A helical minibinder against an AraC/XylS-type domain

The surface covered by this binder runs across several helices of an HTH araC/xylS-type domain-containing protein from Acidobacteriota. A patch of aromatic and aliphatic side chains lies at one end, charged residues sit beside nonpolar ones in the middle, and tyrosine, histidine and arginine mark the other end. The binder has 65 residues, arranged as two helices joined by a loop.

Target sequence: MNKADSRDTADRLSAIVANSLDTQAKTQDLARQAYQSRTQFHRLFRIVVEETPGAMRRRLLLERAAYQLAHTGMSVTDVALDANYGSLEAFTRGFRKAFRISPSLYRRMRDPHFH

Starting binder sequence: MANLSLAEKGVLFRKAYNNYKAARDPFMAAFRDMSVPGEEHDRLFAEKFAEQKIFESVSRFLASL

The two are predicted to dock like this:
């Protein structure tokens, strides 16, 4: 992002926030506007990211889980819970699908004594 | 300037995503590489996470409008 684009983007974000705060809309108009904005955003998200926001959030939580496995003392079970998985089995399947390695093996691979 | 067109929202969103992806790709490439030192792994994660937070903030802002 060049300086001109960055400055222009910041100006636009500031204007959006100010406009949202200054706009007093009737309850039904506000609800309709919020729905339309959310729908437009979901379309934009799918075009740019090529996955749903929920799918991306799951992927980001798994990436954080990978960091936790490599660099913290959290148990694999606690990492799974922090990643919003209801069971260690579901977490292990999701982690393996995303990274093609089990959580336990990844932790061993990144253990300083294992390298 | 008070209202972003769809095209302008797209530019903003794509820039934030591309910045995140540029930081994520090296982290993912190093993820499976057993020869990458822990310090370099930590640096790549920190850079990815910083851009991820920016992208998430832009996403929430655009979704709220």

Every structure and binding outcome here is a prediction from a modeled interface, not a measurement. Each trial makes its replacements in the best design so far and is compared with that design.

If p.Met1Tyr and p.Phe61Leu are made in the starting binder, predicted binding stays about the same. Position 1 has no lasting contact with the target in either form. In the second helix, Phe61 rests against target Leu13, Ile16 and Val17, whereas leucine only grazes Val17 in a shifted pose. The ring's contacts therefore seem dispensable. Neither replacement is kept.

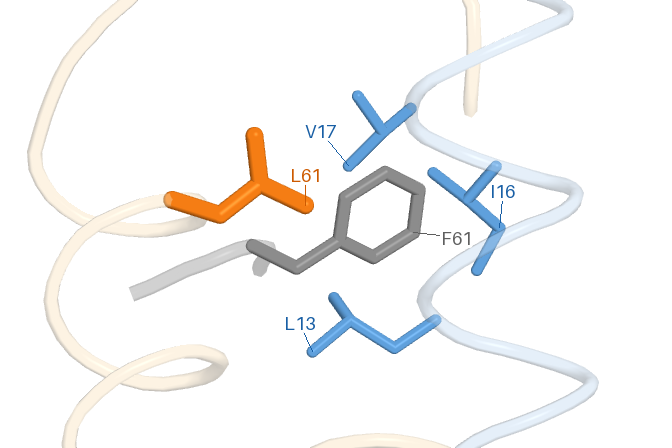
The p.Phe61Leu site beside target Leu13, Ile16 and Val17, with the old side chain gray, the new one orange and target residues blue. Here and below, any dashes link polar atoms that lie close in one sampled model; only those that persist from model to model count as bonds in the text.

Per the model, p.Arg24Tyr in trial 2 probably lowers affinity. Arg24, in the first helix, forms a salt bridge with target Glu63, although it also lies near the like charge of target Arg59. The variant cannot be placed reliably on the target, so loss of the salt bridge is only a possible cause. Arginine stays.

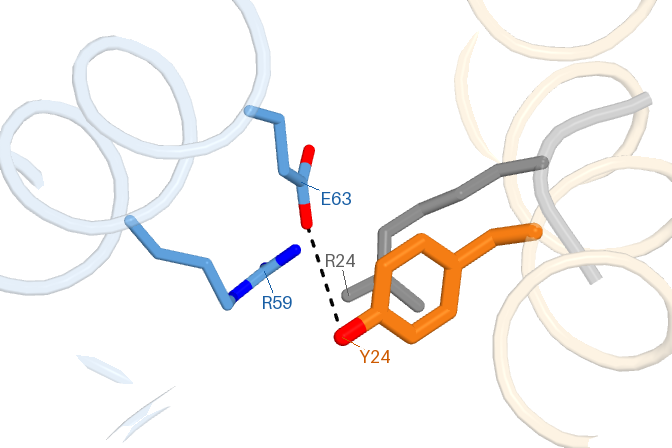
The p.Arg24Tyr site with target Arg59 and Glu63.

Trial 3, p.Glu56Tyr, is classed as affinity-reducing in the prediction. Glu56 in the second helix lies against target Leu60. A bulky ring may fit poorly there, but the model offers no dependable arrangement in which to check this, and the replacement is dropped.

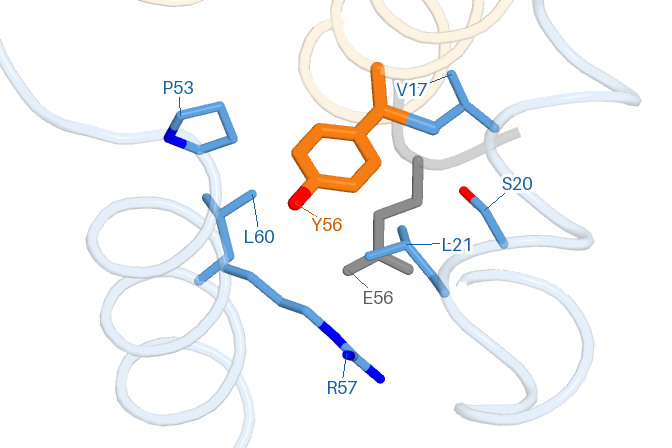
The p.Glu56Tyr site among target residues including Pro53, Arg57 and Leu60.

When trial 4 combines p.Phe31Leu, p.His41Thr and p.Phe61Leu, predicted binding goes down. Binder Phe31, in the first helix, touches target Ala66, Phe99, Ile101 and Tyr106, and binder His41, in the second, hydrogen-bonds to that same tyrosine. Smaller side chains could weaken this cluster, but the variant's pose is uncertain and no single replacement can be blamed. None is kept.

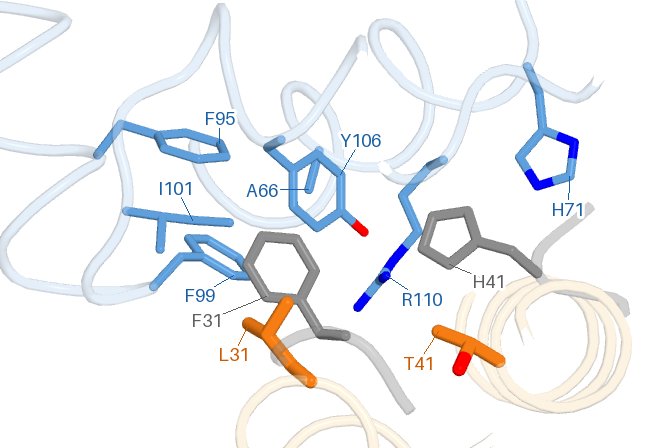
The p.Phe31Leu and p.His41Thr sites with target residues including Ala66, Phe99, Tyr106 and Arg110.

According to the model, p.Phe13Leu with p.Arg60Glu in trial 5 probably boosts affinity. Phe13 in the first helix meets target Phe41, Leu44, Phe45, Val48 and Val49. Leucine retains Leu44, Phe45 and Val48, while the pose shifts and binder Phe55 reaches target Val49. The smaller side chain may let the helices settle differently, although position 60, which makes no persistent contact, could contribute through its reversed charge. Both replacements are carried forward.

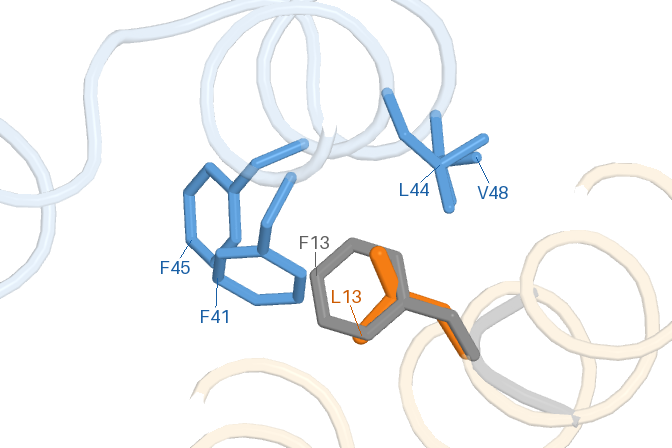
The p.Phe13Leu site with target Phe41, Leu44, Phe45 and Val48.

Trial 6 joins p.Arg24Lys, p.Phe45Leu and p.Glu56Ile, and its computed classification is affinity-reducing. In a shifted pose, binder Leu45 still touches target Tyr67, and binder Ile56 still touches target Leu60. Lys24, however, loses the salt bridge to target Glu63 while remaining near target Arg59. Repulsion without a compensating attraction is one plausible cause, and the set is discarded.

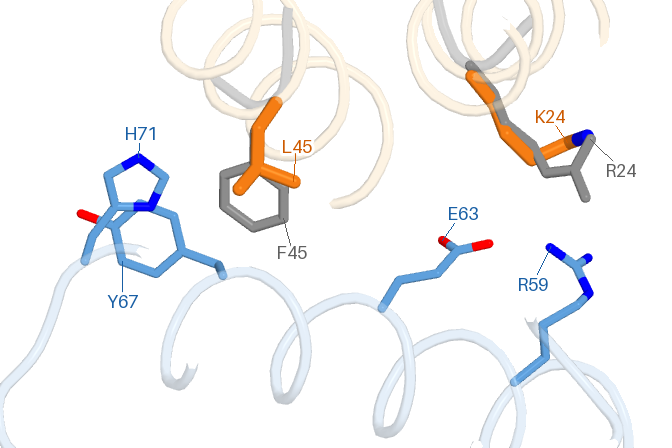
The p.Arg24Lys and p.Phe45Leu sites with target Arg59, Glu63, Tyr67 and His71.

If p.Gln52Phe is made, as in trial 7, modeled binding falls. Gln52 in the second helix leans on target Leu60. A leucine neighbor might seem to invite phenylalanine, but the rigid ring may need more room than the site allows. No trustworthy pose emerges to confirm this, and glutamine is retained.

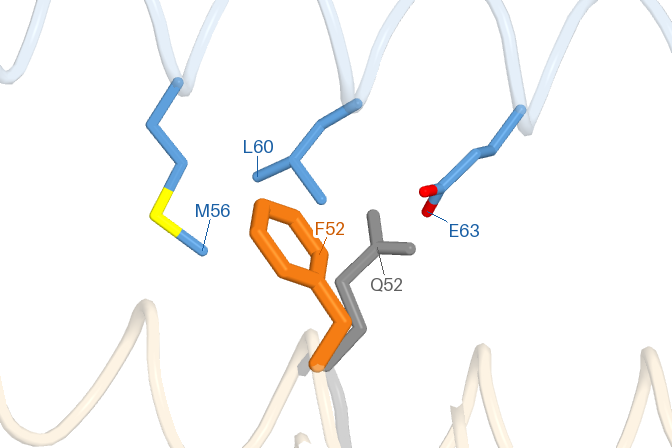
The p.Gln52Phe site with target Met56, Leu60 and Glu63.

Per the model, p.Gly38Lys in trial 8 probably leaves affinity much as it is. Near the start of the second helix, glycine just brushes target Arg110, and lysine just brushes target His71. The added side chain appears to find no real partner and is not adopted.

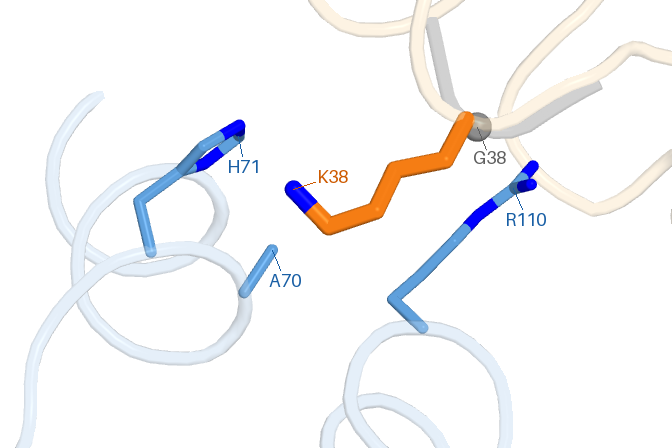
The p.Gly38Lys site with target Ala70, His71 and Arg110.

Trial 9, p.His41Lys, is predicted to be affinity-enhancing. Lysine keeps histidine's contact with target Arg110 but gives up the hydrogen bond and packing with target Tyr106. Elsewhere, binder Arg32 gains contact with target Arg100, and binder Asp42 loses its packing against target His71. These exchanges do not clearly explain the gain. Lys41 enters the best design so far.

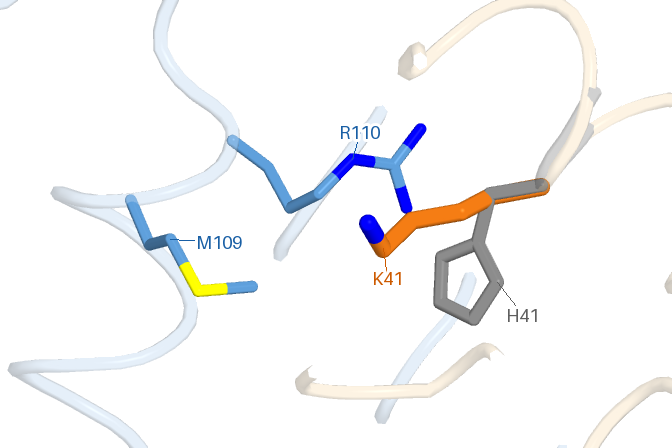
The p.His41Lys site with target Met109 and Arg110.

With p.Lys9Trp, p.Arg14Phe and p.Phe45Met in trial 10, predicted binding goes down sharply. Beforehand, binder Lys9 hydrogen-bonds to target Gln40, while binder Arg14 and Phe45 lie against target Val48 and Tyr67, respectively. The variant trades two flexible, charged side chains for aromatic ones and removes a ring elsewhere. Its placement is unresolved and the effects cannot be separated. All three are dropped.

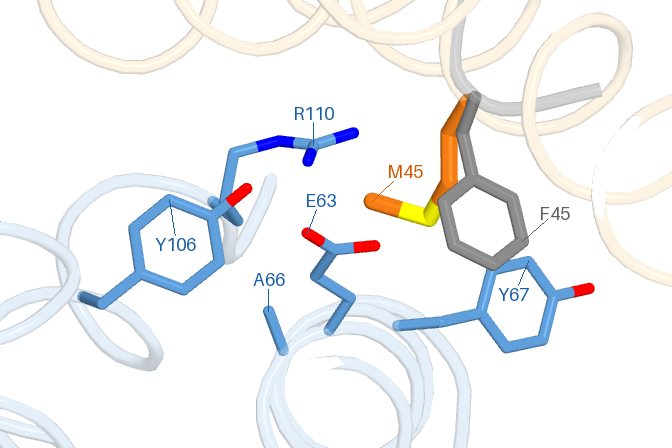
The p.Phe45Met site with target residues including Glu63, Ala66 and Tyr67.

The model indicates that p.Tyr20Phe, p.Gly38Pro and p.Lys41Val in trial 11 probably raise affinity greatly. In the first helix, Phe20 preserves tyrosine's packing against target Met56 and Leu60 but lacks the hydroxyl that bonds to target Arg59 and Glu63. Binder Val41 lies against target Tyr67 and His71 instead of Arg110, and Pro38 only skims that histidine.

The pose shifts as well. Binder Tyr17, Phe27 and Met28 gain contacts with target Val48, Tyr67 and Glu63, respectively, while binder Met28 and Phe31 leave target Phe99. Releasing the hydroxyl's bonds may allow better seating along the helix, although this trial alone cannot divide the credit. All three replacements are carried forward.

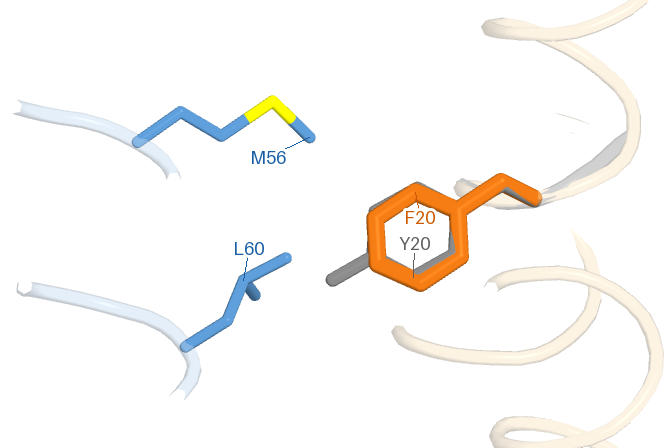
The p.Tyr20Phe site with target Met56 and Leu60.

Trial 12, p.Phe55Tyr, is classed by the prediction as strongly affinity-reducing. Phe55 in the second helix sits against target Phe45 and Met56. A hydroxyl buried there would likely shed water without finding a good hydrogen-bond partner, though the variant yields no reliable structure to show it. Phenylalanine stays.

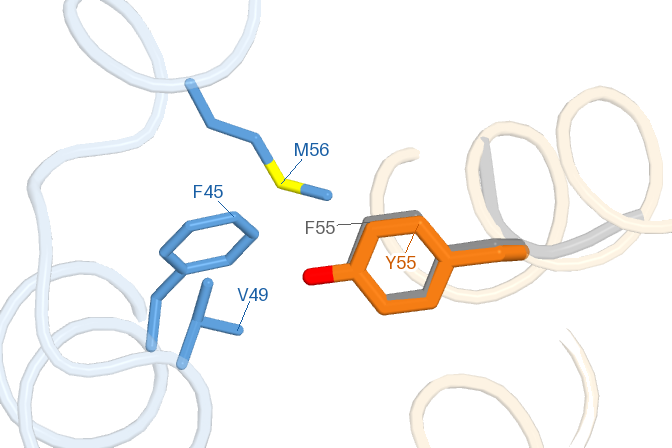
The p.Phe55Tyr site with target Phe45, Val49 and Met56.

If p.Phe20Tyr is made alone, as in trial 13, predicted binding drops steeply. The hydrogen bonds to target Arg59 and Glu63 return, and the pose shifts. Binder Met28 and Phe31 regain target Phe99, but binder Phe27 and Phe31 lose target Tyr67, and Phe31 also loses target Ala70. This comparison isolates the hydroxyl and suggests that hydrogen bonds can hold a binder in a less favorable position overall. Phe20 is retained.

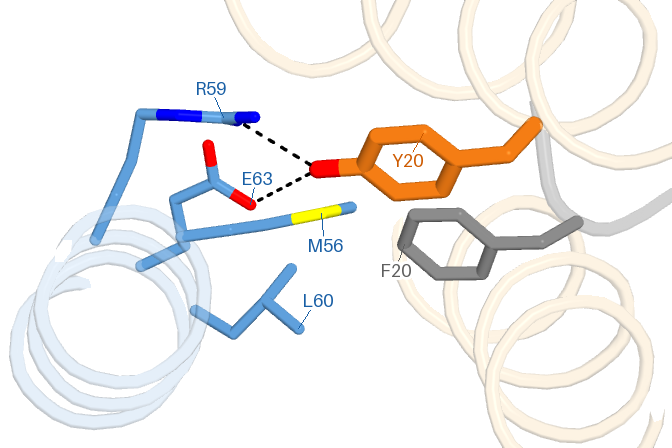
The p.Phe20Tyr site with target Met56, Arg59, Leu60 and Glu63.

Per the model, p.Arg24Tyr in trial 14 probably boosts affinity. Arginine's salt bridge to target Glu63 disappears, but so does its positive charge beside target Arg59. The neutral tyrosine hydrogen-bonds to both and rests against target Leu60 and Glu63. The same replacement fares worse in trial 2, perhaps because binder Tyr20 already claims those polar partners there, although the two backgrounds also differ elsewhere. Tyr24 is carried forward.

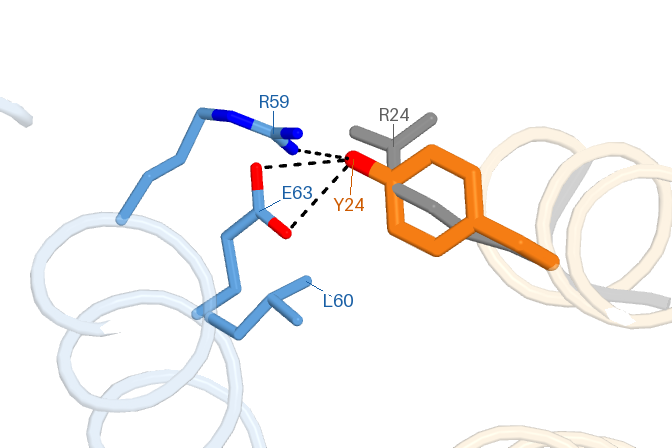
The p.Arg24Tyr site with target Arg59, Leu60 and Glu63.

Trial 15 pairs p.Leu13Phe with p.Glu56Pro and is computed to be strongly affinity-reducing. The binder takes a different pose, in which Phe13 gains target Val17 and Val49 but loses target Phe41. Position 56 has no stable contact before or after, yet proline lacks a backbone amide hydrogen and may distort the second helix. Either replacement could contribute, and neither is kept.

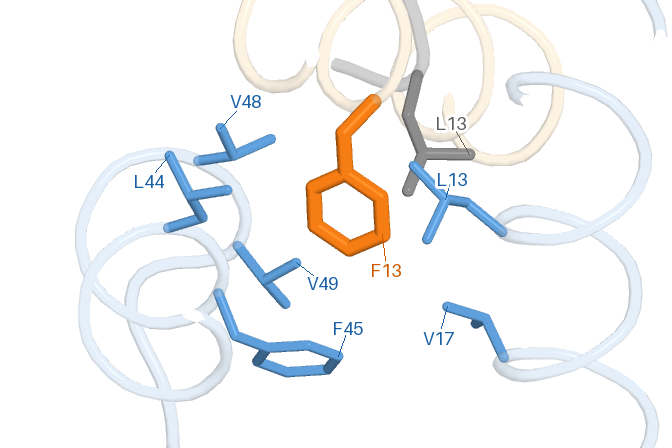
The p.Leu13Phe site with target residues including Val17, Leu44, Phe45, Val48 and Val49.

When p.Phe31Leu is made alone in trial 16, predicted binding falls by a wide margin. Phe31 spans target Ala66, Tyr67, Ala70, His71 and Arg110, with a backbone hydrogen bond to Arg110. Leucine instead meets target Glu63, Ala66 and Phe99, with a backbone bond to target Tyr106, and binder Phe45 loses target Arg64. New contacts elsewhere apparently cannot make up for the broad aromatic face, and Phe31 stays.

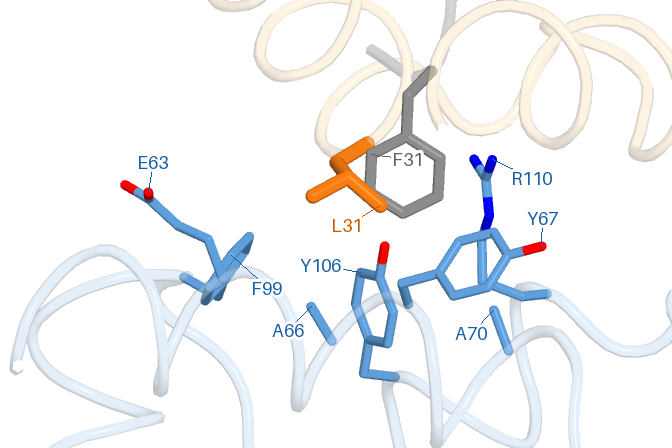
The p.Phe31Leu site with target residues including Ala66, Tyr67, Ala70, Phe99 and Arg110.

The best design overall is that of trial 14, which is predicted to bind far better than the start and has a confidently modeled interface. It carries p.Phe13Leu, p.Tyr20Phe, p.Arg24Tyr, p.Gly38Pro, p.His41Val and p.Arg60Glu.

Final binder sequence: MANLSLAEKGVLLRKAYNNFKAAYDPFMAAFRDMSVPPEEVDRLFAEKFAEQKIFESVSEFLASL

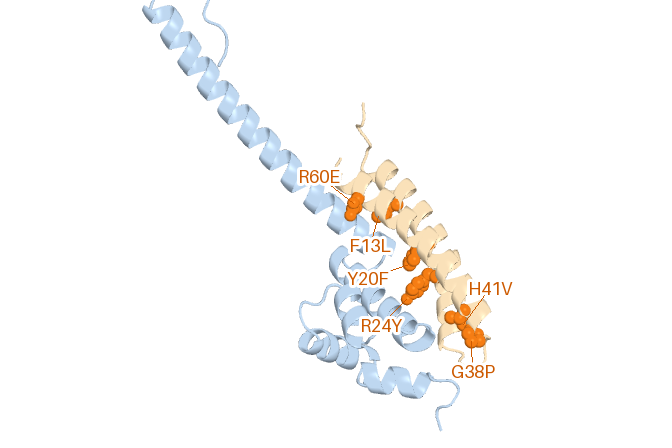
The whole final complex, with the target pale blue, the binder pale orange and side chains that differ from the start as orange spheres.

Against this target, the predictions favor a largely nonpolar binding face with precisely placed polar groups. The clearest preferences are for phenylalanine at binder position 20, against target Met56 and Leu60, at position 31, against the helix bearing target Tyr67, and at position 55, against target Phe45 and Met56. With Phe20 present, they favor tyrosine at position 24 to engage target Arg59 and Glu63. Binder Leu13 and Val41 supply aliphatic packing toward opposite ends of the interface, though their support comes only from combined replacements.

The predictions disfavor a hydroxyl on the ring at binder position 20 or 55, leucine in place of the ring at 31, and the aromatic replacements tried at 52 and 56. Lysine at 24 and proline at 56, in the body of the second helix, also look unfavorable, on less direct evidence.